Researcher: A phenylalanine at the end of a strand, beside a helix, marks this site on a YbgC/FadM family acyl-CoA thioesterase from Actinomycetota.

The target is MAPLRWTFRVRYHECDPQGIVFNAHYVTYFDMTVAEMMREAFPEGGYFGMIETHGVDFVVAELNVRFLASARYDDELELAAEITAVGTTSMQIKVTASRAGELLAEGALRYVWVDAKTWKKTPIPETVLAALEPFRGA

The starting 75-residue minibinder is MRSRDFRVVEVDENTAIAVDEDGNVIGKATAERVGPDRYKLELTYDDGNLIVNIWGFFYDIPGFMIYLLFRRLRR

In silico complex, binder last:
Amino acid sequence: MAPLRWTFRVRYHECDPQGIVFNAHYVTYFDMTVAEMMREAFPEGGYFGMIETHGVDFVVAELNVRFLASARYDDELELAAEITAVGTTSMQIKVTASRAGELLAEGALRYVWVDAKTWKKTPIPETVLAALEPFRGA
Amino acid sequence: MRSRDFRVVEVDENTAIAVDEDGNVIGKATAERVGPDRYKLELTYDDGNLIVNIWGFFYDIPGFMIYLLFRRLRR
């Protein structure tokens, strides 16, 4: 159901000596959030179960990220993700990261769907689209 | 069992490359400042490209390029 929401706590190794999260880790946080969406959409194995069952994968082709404020060691981050557009071979996901209601970063990710064996662009299977439908935004 | 080892080298403040054991460039990242607090990063690989647009409160562009190269090429 859109948006997919989950939380996690910032760990020590993600931070510089002042306890501030290095911005590039937000890319990983966004990927983790998309993985959580896949876990809900594909209950048997999540992201990897989708690949095994449907023979498709997806890769990020474009990443747009706005950094608004710093995250710190031990912050509890609230991540939210929703699918904002679906094409024949493409998908866009918006992800936000917040702390106690304060927006820290927002991302828009454009994915391209590929055949898991050949790595060539492929249409999103109808069964995959059906599983992802609950995560589409209004 | 066989993996492709590589190193990421910062060429300058706006360019990083990934180089395999044989000296071949297998990935390249470039950064271009496109506004006061906006950067466009382009990563190029044998099998595709990644465009990254970032803005707002940010620092360490070389570190960002290096992070993205490692993240992509390690799988």
């Amino acid at each position: 159901m859109a948006p997919l929401r989950w939380t996690f706590r910032v760990r020590y190794h993600e931070c510089d000596p002042q306890g501030i999260v290095f911005n590039a880790h937000y890319v990983t946080y966004f990927d983790m959030t998309v993985a959580e969406m896949m876990r809900e959409a594909f209950p048997e194995g999540g992201y990897f179960g989708m690949i095994e069952t449907h023979g498709v994968d997806f890769v990020v082709a474009e990443l747009n990220v706005r950094f608004l404020a710093s995250a710190r060691y031990d912050d509890e981050l609230e991540l939210a993700a929703e699918i904002t557009a679906v094409g024949t071979t493409s998908m866009q996901i918006k992800v936000t990261a917040s702390r106690a209601g304060e927006l820290l970063a927002e991302g828009a990710l454009r994915y391209v769907w590929v055949d898991a064996k050949t790595w060539k662009k492929t249409p999103i299977p109808e069964t995959v689209l059906a599983a992802l439908e609950p995560f589409r935004g209004a | 069992m066989r993996s492709r080892d590589f190193r990421v080298v910062e060429v300058d403040e706006n360019t990083a490359i990934a180089v395999d054991e044989d000296g071949n460039v297998i990935g390249k990242a470039t950064a271009e400042r496109v506004g006061p607090d906006r950067y466009k990063l382009e990563l190029t690989y044998d099998d595709g490209n990644l465009i990254v647009n970032i803005w707002g409160f940010f620092y360490d562009i070389p570190g960002f390029m290096i992070y993205l190269l490692f993240r992509r090429l390690r799988r």

Modeller: That is the target's Phe67. The binder's fifth strand pairs with target residues Ala61 to Phe67, while its helix lies against the target's helix around Val27. These structures and binding effects are predictions, not measurements, and may be mistaken.

Researcher: What is the expected outcome of mutating the binder's Gly56 to Leu, Gly63 to Phe and Arg71 to Asn?

Modeller: Probably much weaker binding, with no reliable pose. Arg71 had formed a salt bridge with the target's Asp31, and the glycines lay near its Phe67 and Phe22. Lost charge or added bulk could be responsible.

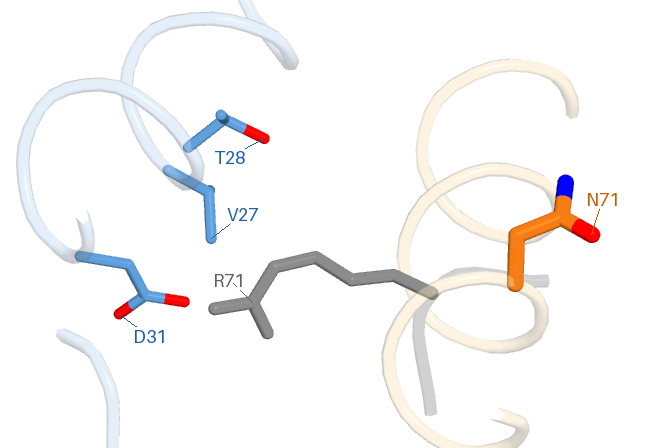
Arg71 to Asn, overlaid on the earlier pose near target Val27, Thr28 and Asp31, with the old side chain gray, the new orange and target residues blue. In every panel, a dashed line is a polar contact in that particular model; a bond that most other predictions lack is treated as absent in the text.

Researcher: Rank Ile54 to Met, Phe57 to Asn and Tyr59 to Phe against the current lead.

Modeller: The lead, still the starting design, appears far stronger. Met54 adds contact with the target's Val65, but the pose shifts and position 57 loses its backbone hydrogen bond to target Phe67. Phe59 also lacks the hydroxyl to bond with target Asp16.

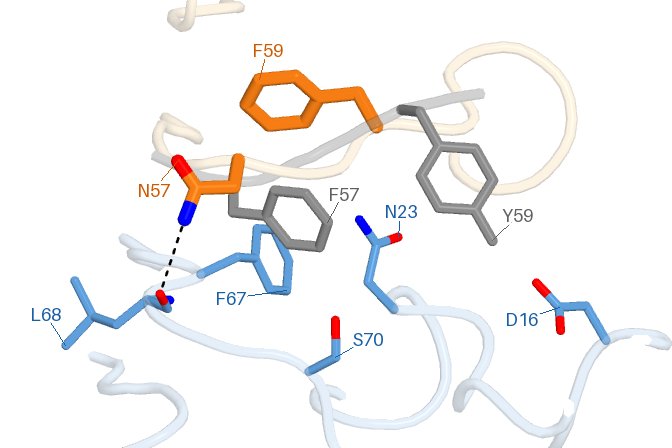
Phe57 to Asn and Tyr59 to Phe, with target Asp16, Asn23 and Phe67.

Researcher: Should I prioritize Arg71 to Tyr?

Modeller: Yes, predicted binding rises, and this becomes the lead. Tyrosine keeps contact with the target's Val27, trades the Asp31 salt bridge for a hydrogen bond and reaches Val60. The binder's Arg72 also bonds to that valine's backbone. A ring with a polar tip seems to suit this mix of valines and an acid.

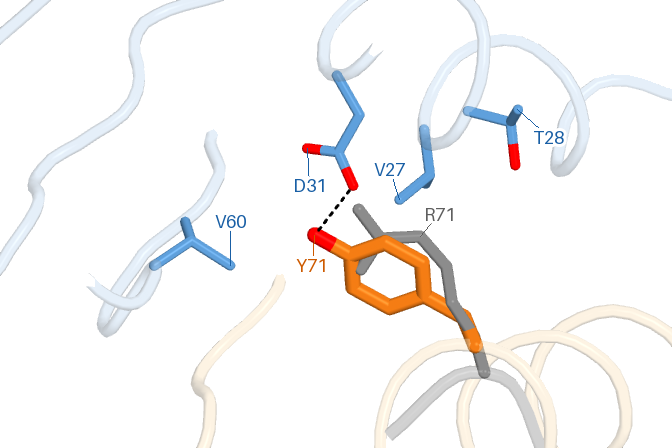
Arg71 to Tyr, with target Val27, Asp31 and Val60.

Researcher: Could you check whether Trp55 to Arg gives the target a stronger partner?

Modeller: It gives a much weaker one in the prediction. Arginine keeps the backbone bonds but loses tryptophan's packing against the target's Asn64 and Val65, and the pose moves. The broad ring probably steadies the paired strands, whereas arginine puts a positive charge beside target Arg66.

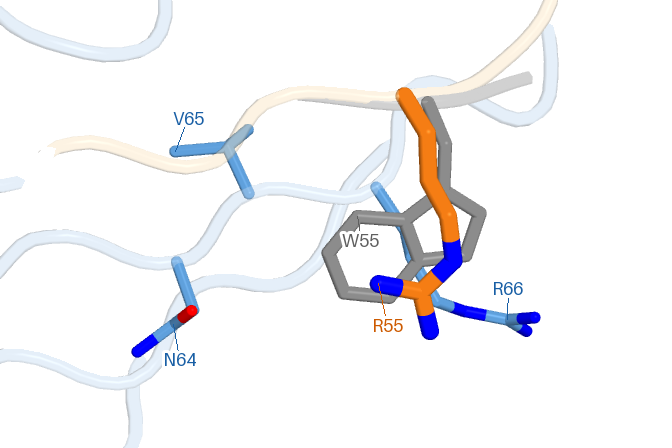
Trp55 to Arg, with target Asn64, Val65 and Arg66.

Researcher: What should I expect from Ile51 to Tyr, Tyr71 to Leu and Arg72 to Leu?

Modeller: Probably diminished binding. Tyr51 preserves strand pairing but loses contact with the target's Glu62. The leucine side chains cannot hydrogen-bond, and the links to target Asp31 and the Val60 backbone disappear, which may contribute.

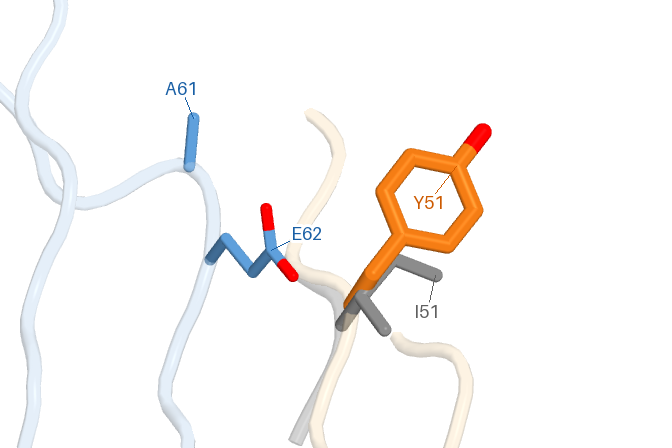
Ile51 to Tyr, with target Ala61 and Glu62.

Researcher: Which binds more strongly, the lead or a design with Leu50 to Trp, Asn53 to Arg and Trp55 to Phe?

Modeller: The lead, by a wide predicted margin, and the variant finds no dependable placement. All these mutations alter the pairing strand, where Asn53 had hydrogen-bonded to the target's Glu62 and Asn64. Their effects cannot be separated.

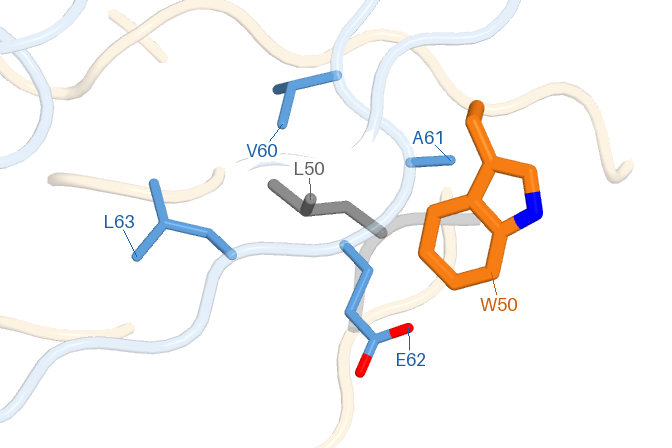
Leu50 to Trp, overlaid on the earlier pose beside target Val60 to Leu63.

Researcher: Is Val52 to Trp, Asp60 to Gln and Phe64 to Ala worth prioritizing?

Modeller: No, expected binding falls sharply and the pose is unresolved. Phe64 had nestled among the target's Asn23, Ala24, Val27 and Phe67, a space alanine could hardly fill. Tryptophan may also crowd target Leu63, which Val52 touched.

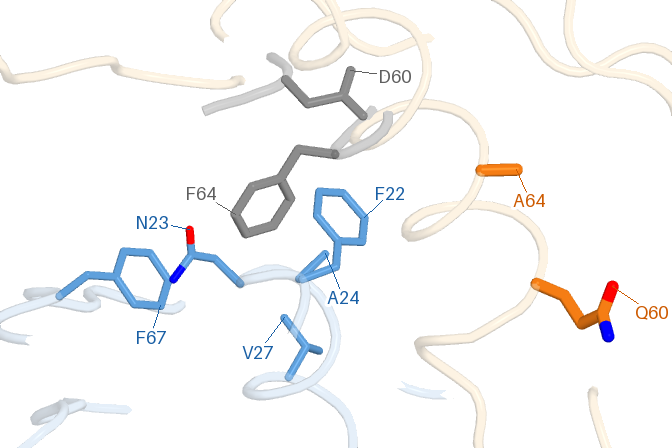
Phe64 to Ala and Asp60 to Gln, overlaid on the earlier pose near target Phe22, Ala24, Val27 and Phe67.

Researcher: Would Leu50 to Phe, Tyr59 to Asp and Tyr67 to Val make a stronger partner?

Modeller: No, a far weaker one, as modelled. Phe50 still meets the target's Val60 and Ala61, but the binder shifts. Asp59 loses the bond to target Asp16, perhaps through charge repulsion, and Val67 gives up tyrosine's hydrogen bonds to target His25 and Thr28.

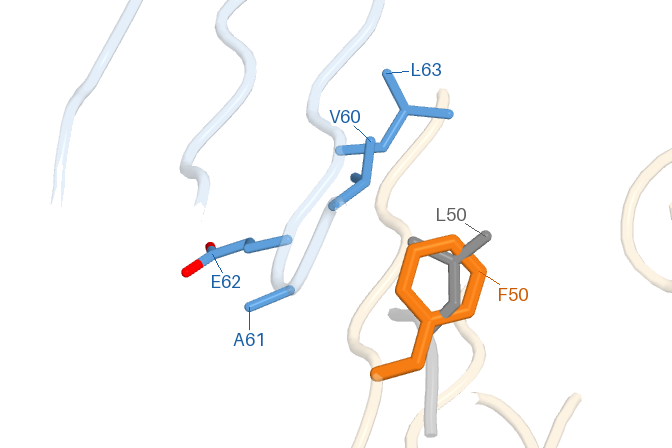
Leu50 to Phe, with target Val60 to Leu63.

Researcher: What is the likely effect of Asp60 to Glu, Phe64 to Tyr and Tyr67 to Phe?

Modeller: Probably a large drop in binding. The mutations look conservative, yet the binder moves and none of the new residues holds a steady target contact. A hydroxyl may be unwelcome at binder position 64 and missed at 67, though neither change is isolated.

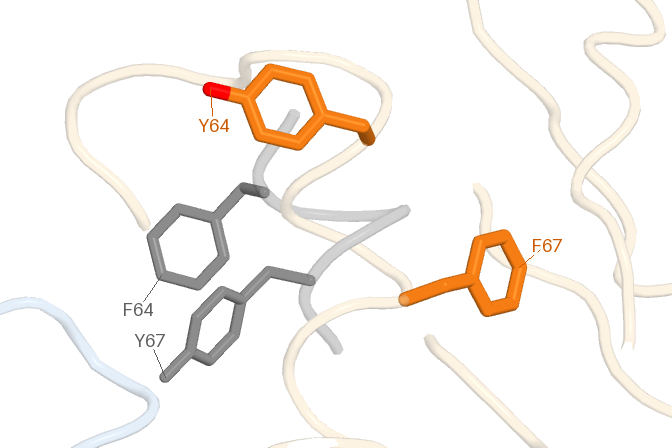
Tyr67 to Phe and Phe64 to Tyr, with the old binder overlaid on the new pose and no target residue near enough to draw.

Researcher: How does Phe57 to Lys rank against the lead?

Modeller: They look equivalent in predicted binding, so the lead stays. Lysine keeps the backbone bond to the target's Phe67 and adds a backbone-mediated bond to Asn23. The ring at this loop position seems dispensable.

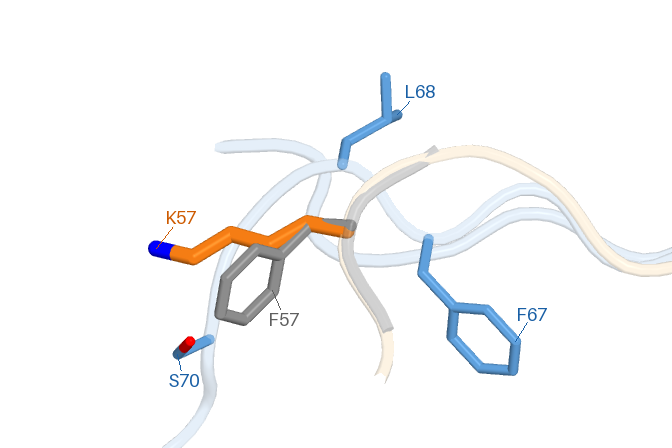
Phe57 to Lys, with target Phe67, Leu68 and Ser70.

Researcher: Should I prioritize Leu50 to Phe, Phe58 to Val and Leu68 to Val?

Modeller: Yes, computed binding improves, and all three carry forward. Phe50 extends leucine's contacts with the target's Val60, Ala61 and Glu62 to Leu63. Val58 touches target Asn23 as well as Phe67, while Val68, like the leucine before it, only grazes Val27. Better packing is plausible, but Phe50 also appeared in a much poorer design, and no mutation earns sole credit.

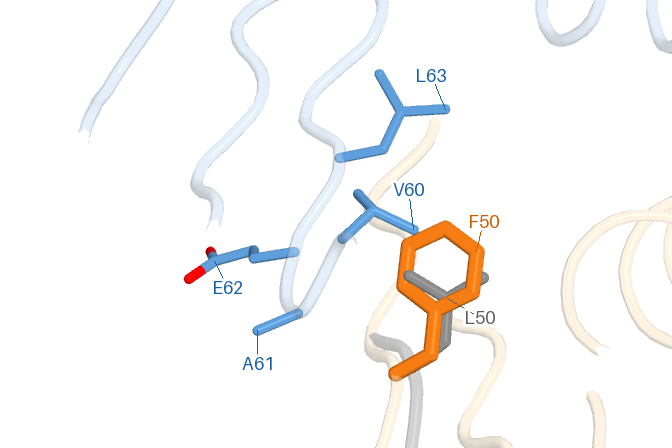
Leu50 to Phe, beside target Val60, Ala61, Glu62 and Leu63.

Researcher: Does the target get a stronger partner with Phe50 to Leu, Ile51 to Pro and Ile54 to Val?

Modeller: No, a much weaker one is predicted. Proline has no backbone amide hydrogen, and position 51 loses its bond to the target's Ala61, probably fraying the pairing. The smaller Leu50 and Val54 also let go of target Leu63 and Val65, respectively.

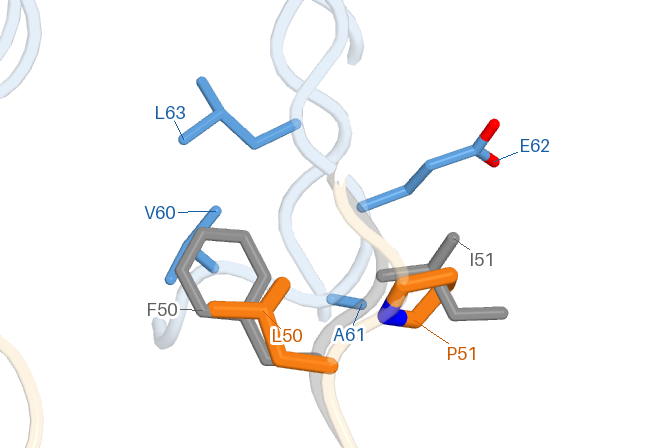
Phe50 to Leu and Ile51 to Pro, with target Val60 to Leu63.

Researcher: What do you expect of Val34 to Leu, Asp47 to Glu and Phe57 to Pro?

Modeller: Probably improved binding, and this design takes over as lead. The longer Glu47 rests against the target's Trp119, which aspartate only brushed. Position 34 stays clear of the target, and Pro57 makes only glancing contact. Proline might stiffen the loop, but the contacts do not settle which mutation helps.

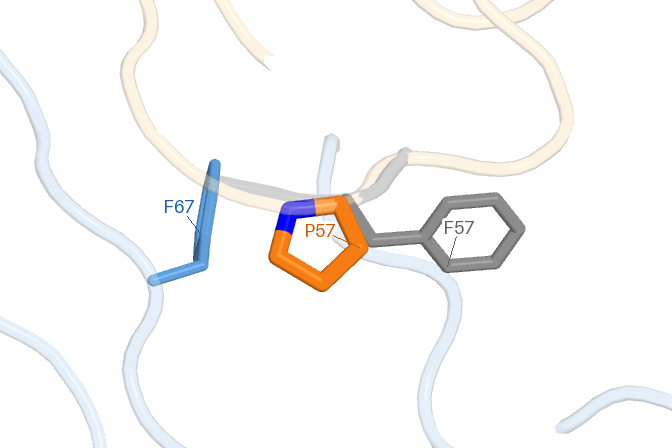
Phe57 to Pro, with target Phe67.

Researcher: Rank Glu47 to Arg, Gly63 to Ala and Phe64 to Ser against the lead.

Modeller: The lead looks much stronger. Arg47 keeps contact with the target's Trp119 and adds a backbone-mediated bond, but Ala63 has no steady contact and Ser64 merely skims target Ala24. Emptying the largely hydrophobic space that Phe64 filled is a likely cause.

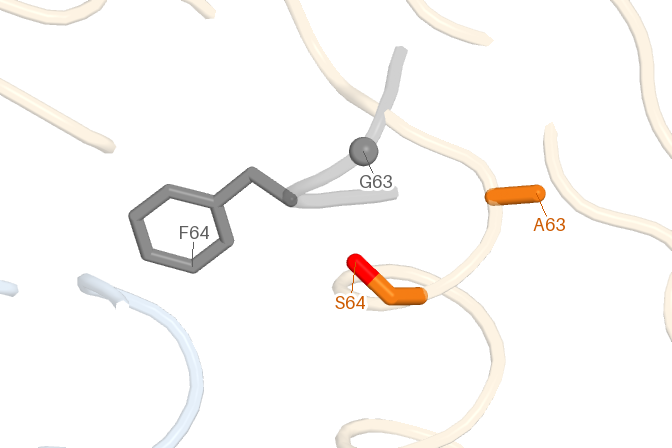
Phe64 to Ser and Gly63 to Ala, with the old binder overlaid on the new pose and no target residue within drawing range.

Researcher: Would you prioritize Asn49 to Asp, Pro57 to Ala and Arg75 to Asp?

Modeller: There is no particular reason to, as predicted binding is about unchanged. Positions 49 and 57 remain peripheral. Asp75 loses arginine's salt bridge with the target's Asp57 and its hydrogen bonds to Tyr47 and the Phe58 backbone. Those terminal contacts may be worth little, unless the other mutations compensate.

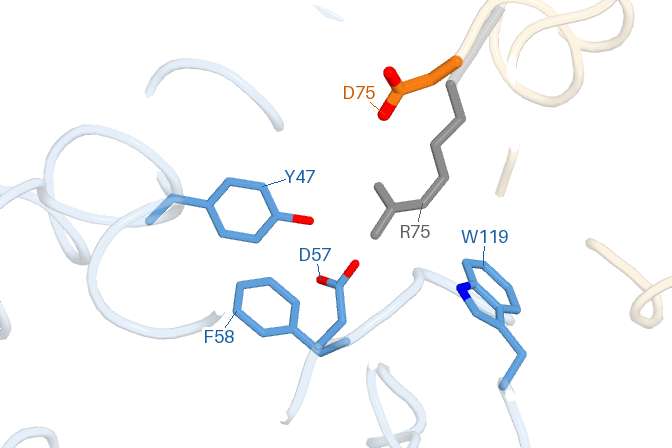
Arg75 to Asp, with target Tyr47, Asp57, Phe58 and Trp119.

Researcher: Could you check whether Ile54 to Ala, Val58 to Ile and Phe64 to Tyr make a stronger partner?

Modeller: They make a far weaker one, by prediction. Ala54 scarcely reaches the target's Phe67, and Ile58 loses Asn23. Tyr64 leaves the space between target Val27 and Phe67 for Phe22 and His25. Its new hydrogen bond to His25 apparently cannot offset the lost packing.

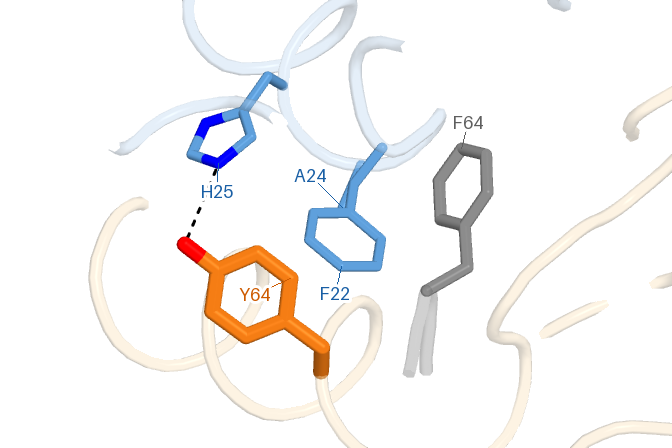
Phe64 to Tyr, with the old binder overlaid on the new pose near target Phe22, Ala24 and His25.

Researcher: Which design is best overall?

Modeller: The one carrying Val34 to Leu, Asp47 to Glu, Leu50 to Phe, Phe57 to Pro, Phe58 to Val, Leu68 to Val and Arg71 to Tyr. It is predicted to bind far better than the start, with a confidently modelled interface.

Its sequence is MRSRDFRVVEVDENTAIAVDEDGNVIGKATAERLGPDRYKLELTYDEGNFIVNIWGPVYDIPGFMIYVLFYRLRR

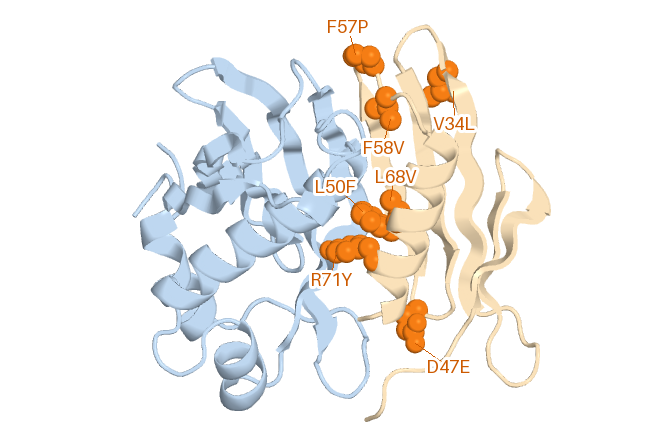
The final complex, with the target pale blue, the binder pale orange and side chains that differ from the start as orange spheres.

Researcher: What does this target want from a binder?

Modeller: The predictions favor unbroken strand pairing through binder positions 51, 53 and 55, with Asn53 hydrogen-bonding to the target's Glu62 and Asn64 and a broad tryptophan at 55. They favor hydrophobic side chains at binder positions 50, 52, 54 and 58, and phenylalanine at 64 against the target's Val27 and Phe67. Tyrosines suit binder positions 67 and 71, combining packing with hydrogen bonds to target His25, Thr28 and Asp31. Binder position 57 seems tolerant, and 75 may be too.

They argue against arginine at 55, proline in the pairing strand, and small or hydroxyl-bearing residues at 64. Only the preferences at 55 and 71 and the tolerance for lysine at 57 rest on single mutations, so the rest are less certain.